Engineer: The most distinctive feature of this site is the very last residue of the target chain, a phenylalanine that the binder's first two loops crowd around. The target is a very short patch repair endonuclease from Burkholderiales, and the binder is a nanobody.

Target: MDKVSREKRSEVMRAVRSRDTKPELVVRRTAYALGFRFRVNVKDLPGRPDLAIKSRKKAIFIHGCFWHRHQNCKRSTLPRSNQAYWAKKFAENIKRDELTMATYRSMGWEPLVIWECELADREALSERIKLYLTF

Starting nanobody: DVQLQASGGGSVQAGGSLRLSCVASQNISNIDFMGWYRQVPGSQRERVALIYNDRKSLAGSVEGRFTISRDNAKNSIYLQMNNLKPEDSAVYYCRAIARYSYWGQGTQVTVSS

Predicted complex (target, then binder):
């Protein structure tokens, strides 16, 4: 029984670790390791934040630099083809992001945005999350 | 890379006031957390004040006496320290926390009885 359960648990942990290259899993694991408990992909909050703790009025958004147009970022490249399509798409994304943040502020919340390019320094990331969730 | 320069320290009598300034080398409007920490010799740096957008948090030992503020146009944060006590004597450091953690050079505050 324990060998089968251990093997299944190991396979699940390998799958989780395989997905840990994704920014949202890095942030979730970091918050969990800090001792926080939270909901993920919270659909009943504006913009479906990647992580939220309603009792603390905290919501974390993880933004891809390309899609959300991270300013002064090497990952926020401009496509060489279909420029009109992409210009419209980016403008729509920026407007949606701005509206979402305004909605949170009207609720008395201040969300944290973590960009995918901000994950390399794990100690700085961990401290940002800890400070934000306890602020 | 963000460089932070802290200034405004000095010597004052107990009950006096000082204002610390921290100037950043880059636009601070995109930096999540900025704040002030202090350190006495032989101790770890302790957080004194933190600012996140328009929200502020002060350590309990300084609440009601210190105020943190942010001026994005001047790329600066400030620490107004009123009713200073001898136990407030320390080297004060400003900090910015974004992709990386950045520290300014310290500025000495000395409060005499």
């Amino acid at each position: 029984m324990d060998k089968v359960s251990r093997e299944k648990r190991s396979e699940v942990m390998r799958a989780v670790r395989s997905r840990d290259t994704k920014p949202e899993l890095v942030v979730r694991r970091t918050a969990y390791a800090l001792g926080f408990r939270f909901r993920v992909n919270v659909k009943d909050l504006p913009g479906r934040p990647d992580l939220a703790i309603k009792s603390r009025k905290k919501a974390i958004f993880i933004h891809g630099c390309f899609w959300h147009r991270h300013q002064n970022c090497k990952r926020s490249t401009l496509p060489r083809s279909n420029q009109a399509y992409w210009a419209k798409k980016f403008a729509e994304n920026i407007k949606r992001d701005e509206l979402t943040m305004a909605t949170y502020r009207s609720m008395g919340w201040e969300p944290l945005v973590i960009w995918e390019c901000e994950l390399a320094d794990r100690e700085a990331l961990s401290e940002r999350i800890k400070l934000y969730l306890t602020f | 890379d963000v460089q932070l320069q802290a200034s405004g320290g000095g010597s004052v009598q107990a009950g006096g006031s000082l204002r610390l300034s921290c100037v950043a080398s880059q636009n601070i409007s995109n930096i999540d957390f900025m704040g002030w920490y202090r350190q006495v010799p032989g101790s770890q740096r302790e957080r004194v004040a933190l600012i996140y957008n328009d929200r502020k948090s002060l350590a309990g030992s300084v609440e009601g006496r210190f105020t943190i503020s942010r001026d994005n146009a001047k790329n600066s944060i400030y620490l107004q320290m009123n009713n200073l006590k001898p136990e407030d004597s320390a080297v004060y450091y400003c900090r910015a926390i974004a992709r990386y953690s950045y520290w300014g050079q310290g500025t000495q505050v000395t409060v005499s009885s």

Numbering runs sequentially along each chain. What holds the starting design in place?

Analyst: On the target, that last residue is F135, and L131, Y132 and L112 join it in a greasy patch. The binder's F33, L50, Y52 and S57 all contact F135. Around the patch lie charges: binder D32 pairs with target R128, and binder R95 with target E127. Everything here is computed, contacts and outcomes alike: a structure prediction model's view of the interface sorts the changes, and no binding has been measured.

Engineer: Start with Y52S and S57R, made together in CDR2. Y52 lies across target E110, L112, Y132 and F135 and hydrogen-bonds to the backbone of P111. S57 sits against F135.

Analyst: Together they are expected to reduce affinity. S52 keeps only F135, while R57 still rests on that same residue. N53 also loses its hydrogen bond to E110. A likely reason is that serine is too small to replace the tyrosine ring, though the pair doesn't separate the two changes. The parent stays as it was.

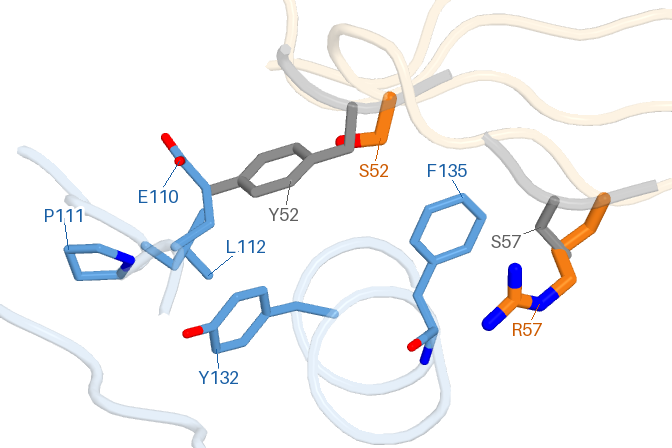
Y52S and S57R in close-up, with the old side chains gray, the new ones orange and target residues E110, P111, L112, Y132 and F135 blue. Dashes in these pictures mark polar contacts in a single prediction; the description keeps to bonds found in a majority of the models.

Engineer: Next, R55G with S57Y, again on the starting design. What does R55 do beforehand?

Analyst: It hydrogen-bonds to the backbone of target G108 and packs against E110 and F135. Swapping both residues is expected to reduce affinity. G55 has no side chain to make those contacts and only grazes F135, and Y57 does little more. The loss of the arginine probably matters, but the new tyrosine could share the blame. This design is dropped too.

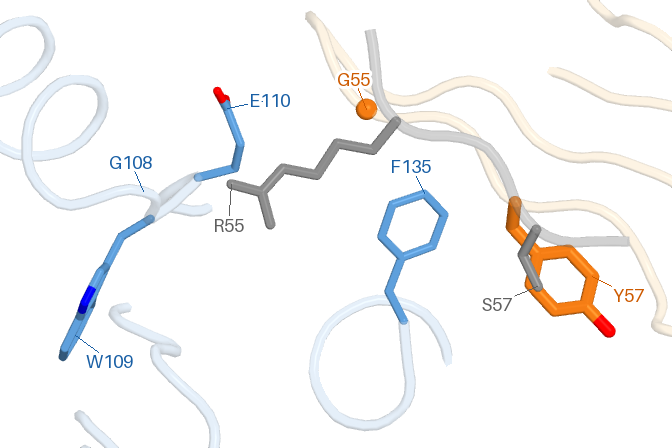
Close-up of R55G and S57Y, with target residues G108, W109, E110 and F135.

Engineer: Now CDR3: R99A and Y100G. R99 hydrogen-bonds to the backbone of target C117 and packs on E118, while Y100 packs on D121.

Analyst: This pair is expected to enhance affinity, so it becomes the parent. A99 still touches E118 but gives up the hydrogen bond, and G100 makes only faint contact with D121 and A124. The contacts shrink, so they don't explain the gain, and neither change can be credited alone.

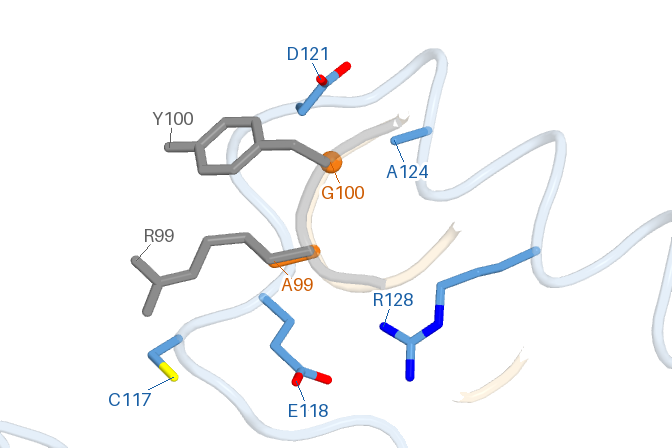
Close-up of R99A and Y100G, with target residues C117, E118, D121, A124 and R128.

Engineer: Y52F, on its own this time. It removes one hydroxyl from the tyrosine.

Analyst: Affinity is expected to improve, and F52 is carried forward. The ring keeps its contacts with E110, L112, Y132 and F135, while the hydrogen bond to the backbone of P111 disappears. The inference is that the aromatic ring does most of the work here and the hydroxyl is dispensable.

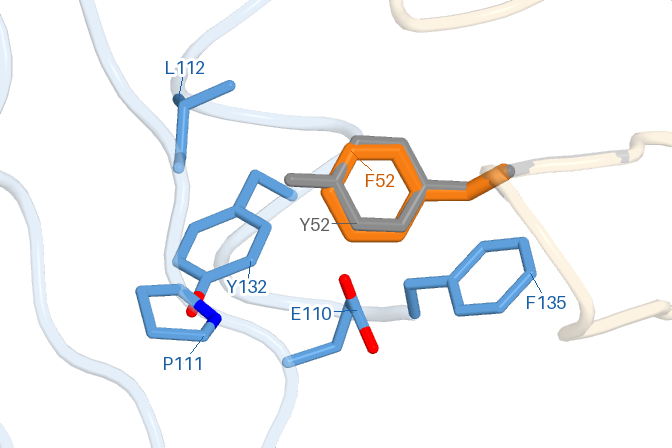
Close-up of Y52F, with target residues E110, P111, L112, Y132 and F135.

Engineer: If greasiness is what counts, would leucine serve? The next design combines F52L with R95V.

Analyst: It is expected to reduce affinity. L52 holds E110, Y132 and F135 but lets go of L112. V95 has no steady contact with the target, so the salt bridge from R95 to E127 is gone. Losing a charge pair is a plausible cause, yet the leucine changes at the same time. The parent keeps F52 and R95.

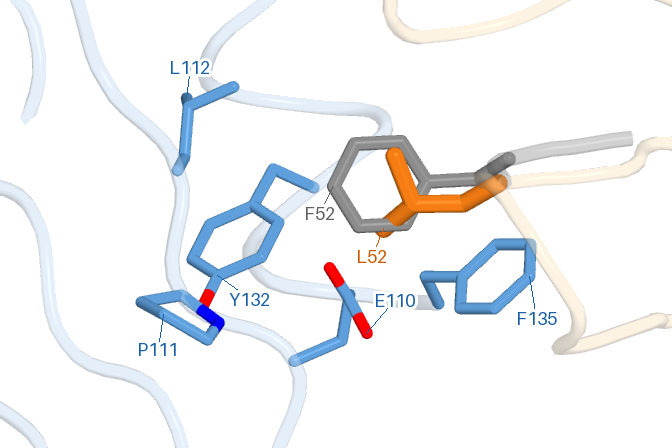
Close-up of F52L, with target residues E110, P111, L112, Y132 and F135.

Engineer: F33Y and F52V change two phenylalanines at once. F33, in CDR1, packs on target L131, Y132 and F135.

Analyst: A large drop in affinity is expected. Y33 keeps only L131, V52 keeps only F135, and R55 loses its hydrogen bond to the backbone of G108. I97 picks up A124, which evidently doesn't compensate. Valine is smaller than phenylalanine and has no ring, so it probably fills the patch poorly, but the share due to Y33 is unknown. The parent stands.

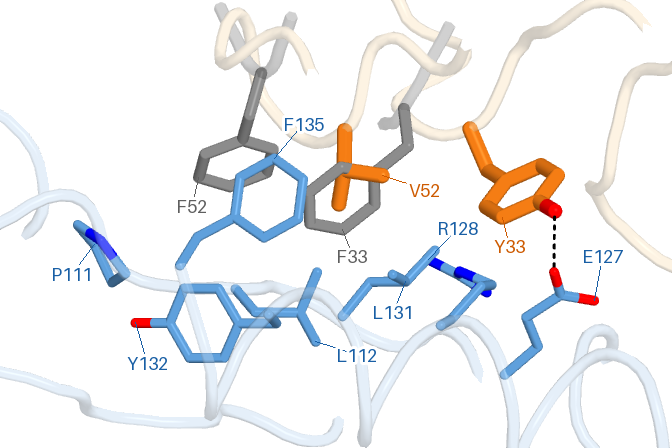
Close-up of F33Y and F52V, with target residues P111, L112, E127, R128, L131, Y132 and F135.

Engineer: What if position 33 stays greasy but loses its ring? This design has F33I, plus I97T in CDR3, where I97 packs on R128.

Analyst: Affinity is expected to hold about level, so the parent is kept. I33 gives up F135 but still packs on L131 and Y132, and adds R128. T97 reaches E127 and L131 as well as R128, and R95 now packs on E127 too. Gains and losses may simply offset each other.

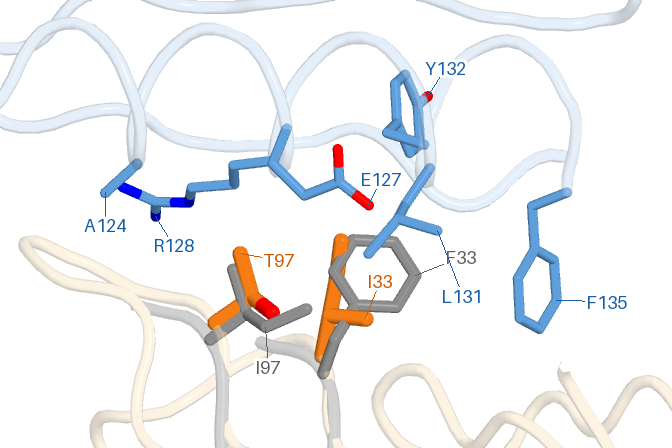
Close-up of F33I and I97T, with target residues A124, E127, R128, L131, Y132 and F135.

Engineer: F52Y puts the hydroxyl back, and A98S comes with it. A98 has only slight contact with R128.

Analyst: No real change in affinity is expected. Y52 regains the hydrogen bond to the backbone of P111 but loses L112, and S98 brushes A124 and R128. This tempers the lesson from Y52F: either aromatic residue seems workable at 52, and the advantage of phenylalanine may depend on its surroundings. F52 and A98 remain in the parent.

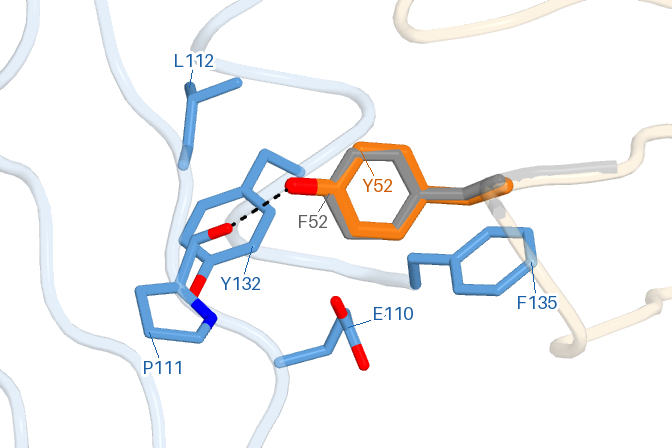
Close-up of F52Y, with target residues E110, P111, L112, Y132 and F135.

Engineer: N53F, alone. N53 hydrogen-bonds to target E110 and packs against it.

Analyst: The swap is expected to be neutral. F53 still packs on E110 but cannot make the side-chain hydrogen bond, and binder D54 now lies close to E110, acid near acid. Neither loss registers as a penalty, which suggests that this polar contact contributes little. The parent keeps N53.

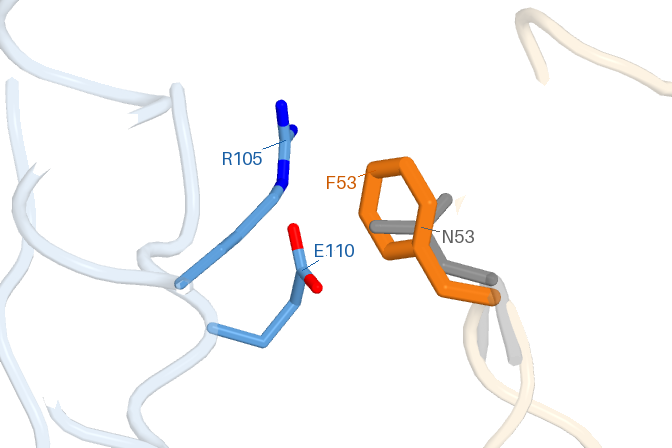
Close-up of N53F, with target residues R105 and E110.

Engineer: A98T with A99R restores the original arginine at 99. Does its hydrogen bond matter now?

Analyst: Apparently not much: affinity is expected to stay about the same. R99 again hydrogen-bonds to the backbone of C117 and packs on E118, while T98 lightly touches E118, A124 and R128. An arginine at 99 looks optional, although T98 could be masking a small effect. Both alanines stay.

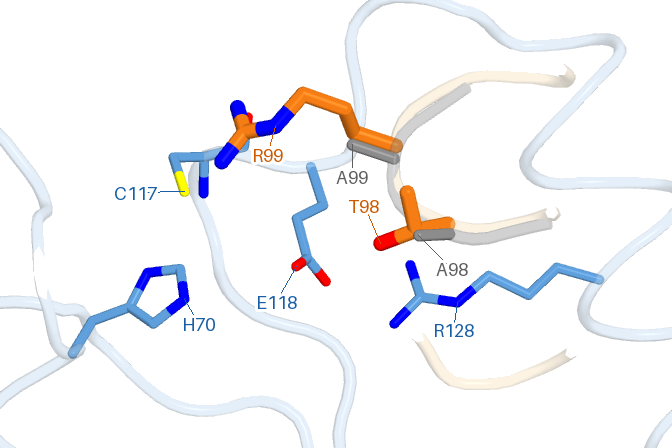
Close-up of A98T and A99R, with target residues H70, C117, E118 and R128.

Engineer: I97V and S101I, both in CDR3. S101 makes only slight contact with D121 and A124.

Analyst: Together they are expected to enhance affinity, and this design is the new parent. I101 packs on E123, A124 and E127, while V97 touches E127 and L131 as well as R128. R95 also packs on E127 now. The larger, greasier side chain at 101 is a reasonable explanation, but I97V is never tested apart from it.

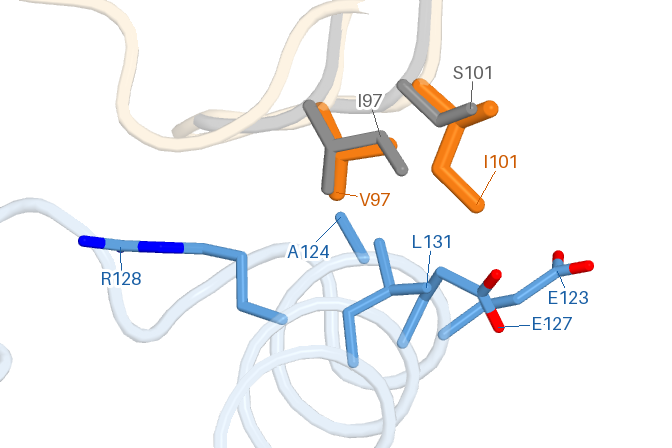
Close-up of I97V and S101I, with target residues E123, A124, E127, R128 and L131.

Engineer: On that parent, S57G. S57 packs on F135.

Analyst: Affinity is expected to be essentially unchanged. G57 scarcely meets F135, and F33 loses its contact with F135 as well. The small serine seems to contribute little, though it stays in the parent.

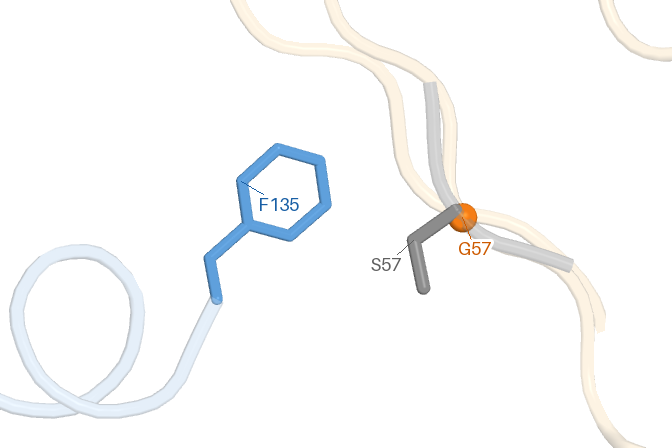
Close-up of S57G, with target residue F135.

Engineer: F52L returns, now with S57R.

Analyst: This time the expected effect is neutral. L52 again misses L112 but holds E110, Y132 and F135. R57 stays on F135, and L50 gains L131. So leucine at 52 can be tolerated in this setting, which makes R95V the stronger suspect in the earlier F52L design, without proving it. F52 and S57 are retained.

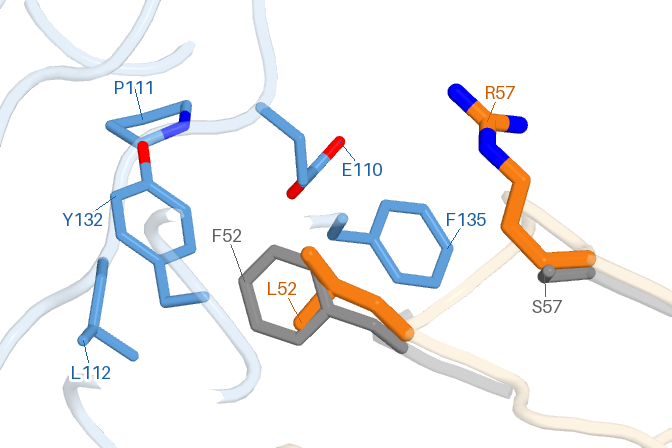
Close-up of F52L and S57R, with target residues E110, P111, L112, Y132 and F135.

Engineer: F33M and A99F: a flexible greasy residue in CDR1 and a ring in CDR3.

Analyst: Expect affinity to stay put. M33 keeps L131 and Y132 but loses F135, and F99 trades its packing on E118 for faint contact with D121 and A124. Elsewhere L50 gains L131 and F52 gains P111, while D32 loses L112 and V97 loses L131. That mixed balance fits a level result, and the parent is unchanged.

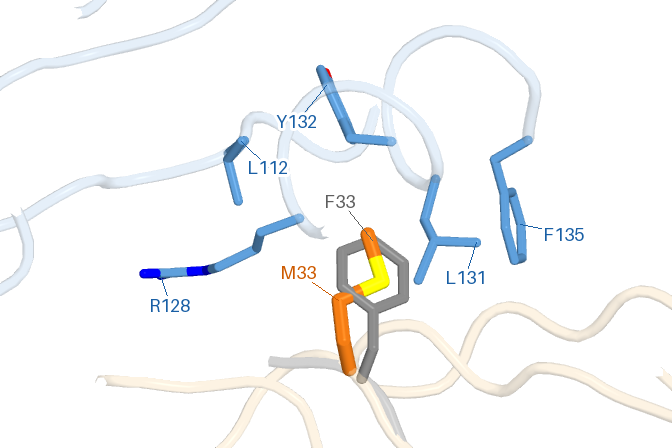
Close-up of F33M, with target residues L112, R128, L131, Y132 and F135.

Engineer: Last, L50Y with R95A. L50 packs on F135, and R95 both packs on E127 and forms a salt bridge with it.

Analyst: Affinity is expected to fall sharply. The model settles on no trustworthy placement for this design, so there are no new contacts to interpret. Alanine cannot form the salt bridge, and tyrosine is bulkier and more polar than leucine; either could contribute. The parent survives, and it is the best design overall.

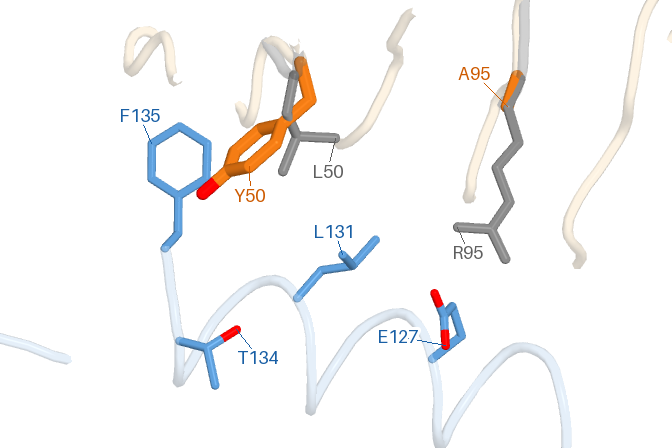
Close-up of L50Y and R95A, with the variant laid onto the earlier design's pose and target residues E127, L131, T134 and F135.

Engineer: So what is the final sequence?

Analyst: It carries Y52F, I97V, R99A, Y100G and S101I, and its predicted affinity is far better than the starting design's.

Final nanobody: DVQLQASGGGSVQAGGSLRLSCVASQNISNIDFMGWYRQVPGSQRERVALIFNDRKSLAGSVEGRFTISRDNAKNSIYLQMNNLKPEDSAVYYCRAVAAGIYWGQGTQVTVSS

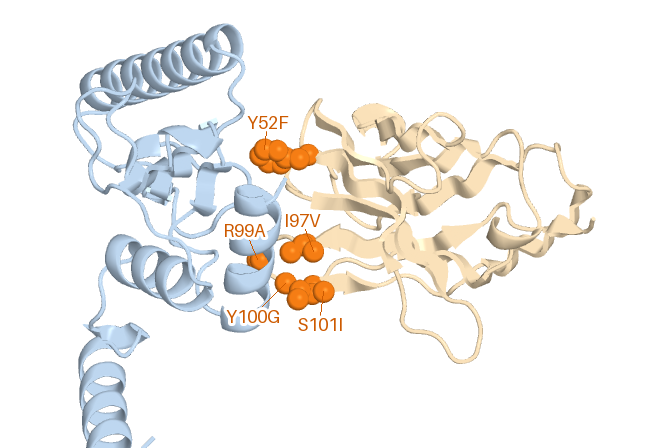
The whole final complex, with the target pale blue, the binder pale orange and the side chains that differ from the start shown as orange spheres.

Engineer: What does this target want from a binder?

Analyst: The predictions favor a greasy CDR1 and CDR2 surface against L112, L131, Y132 and F135. Position 52 suits an aromatic residue best; leucine can pass, while serine and valine appear only in designs that lose affinity. Position 33 accepts phenylalanine, isoleucine or methionine, and tyrosine there is doubtful. Leucine at 50 is the safe choice.

Around that patch, keep charge and hydrogen bonding where they have partners. R95 faces E127, and both designs that remove it get worse, though never as a single change. R55, reaching the backbone of G108, also looks worth keeping. D32 pairs with R128 but is never varied. In CDR3, isoleucine at 101 beside A124 is promising, with valine at 97 as its untested partner.

Positions 53, 57, 98 and 99 look forgiving, so they are places to adjust other properties. What to avoid is shrinking the side chain at 52 or giving up the arginine opposite E127.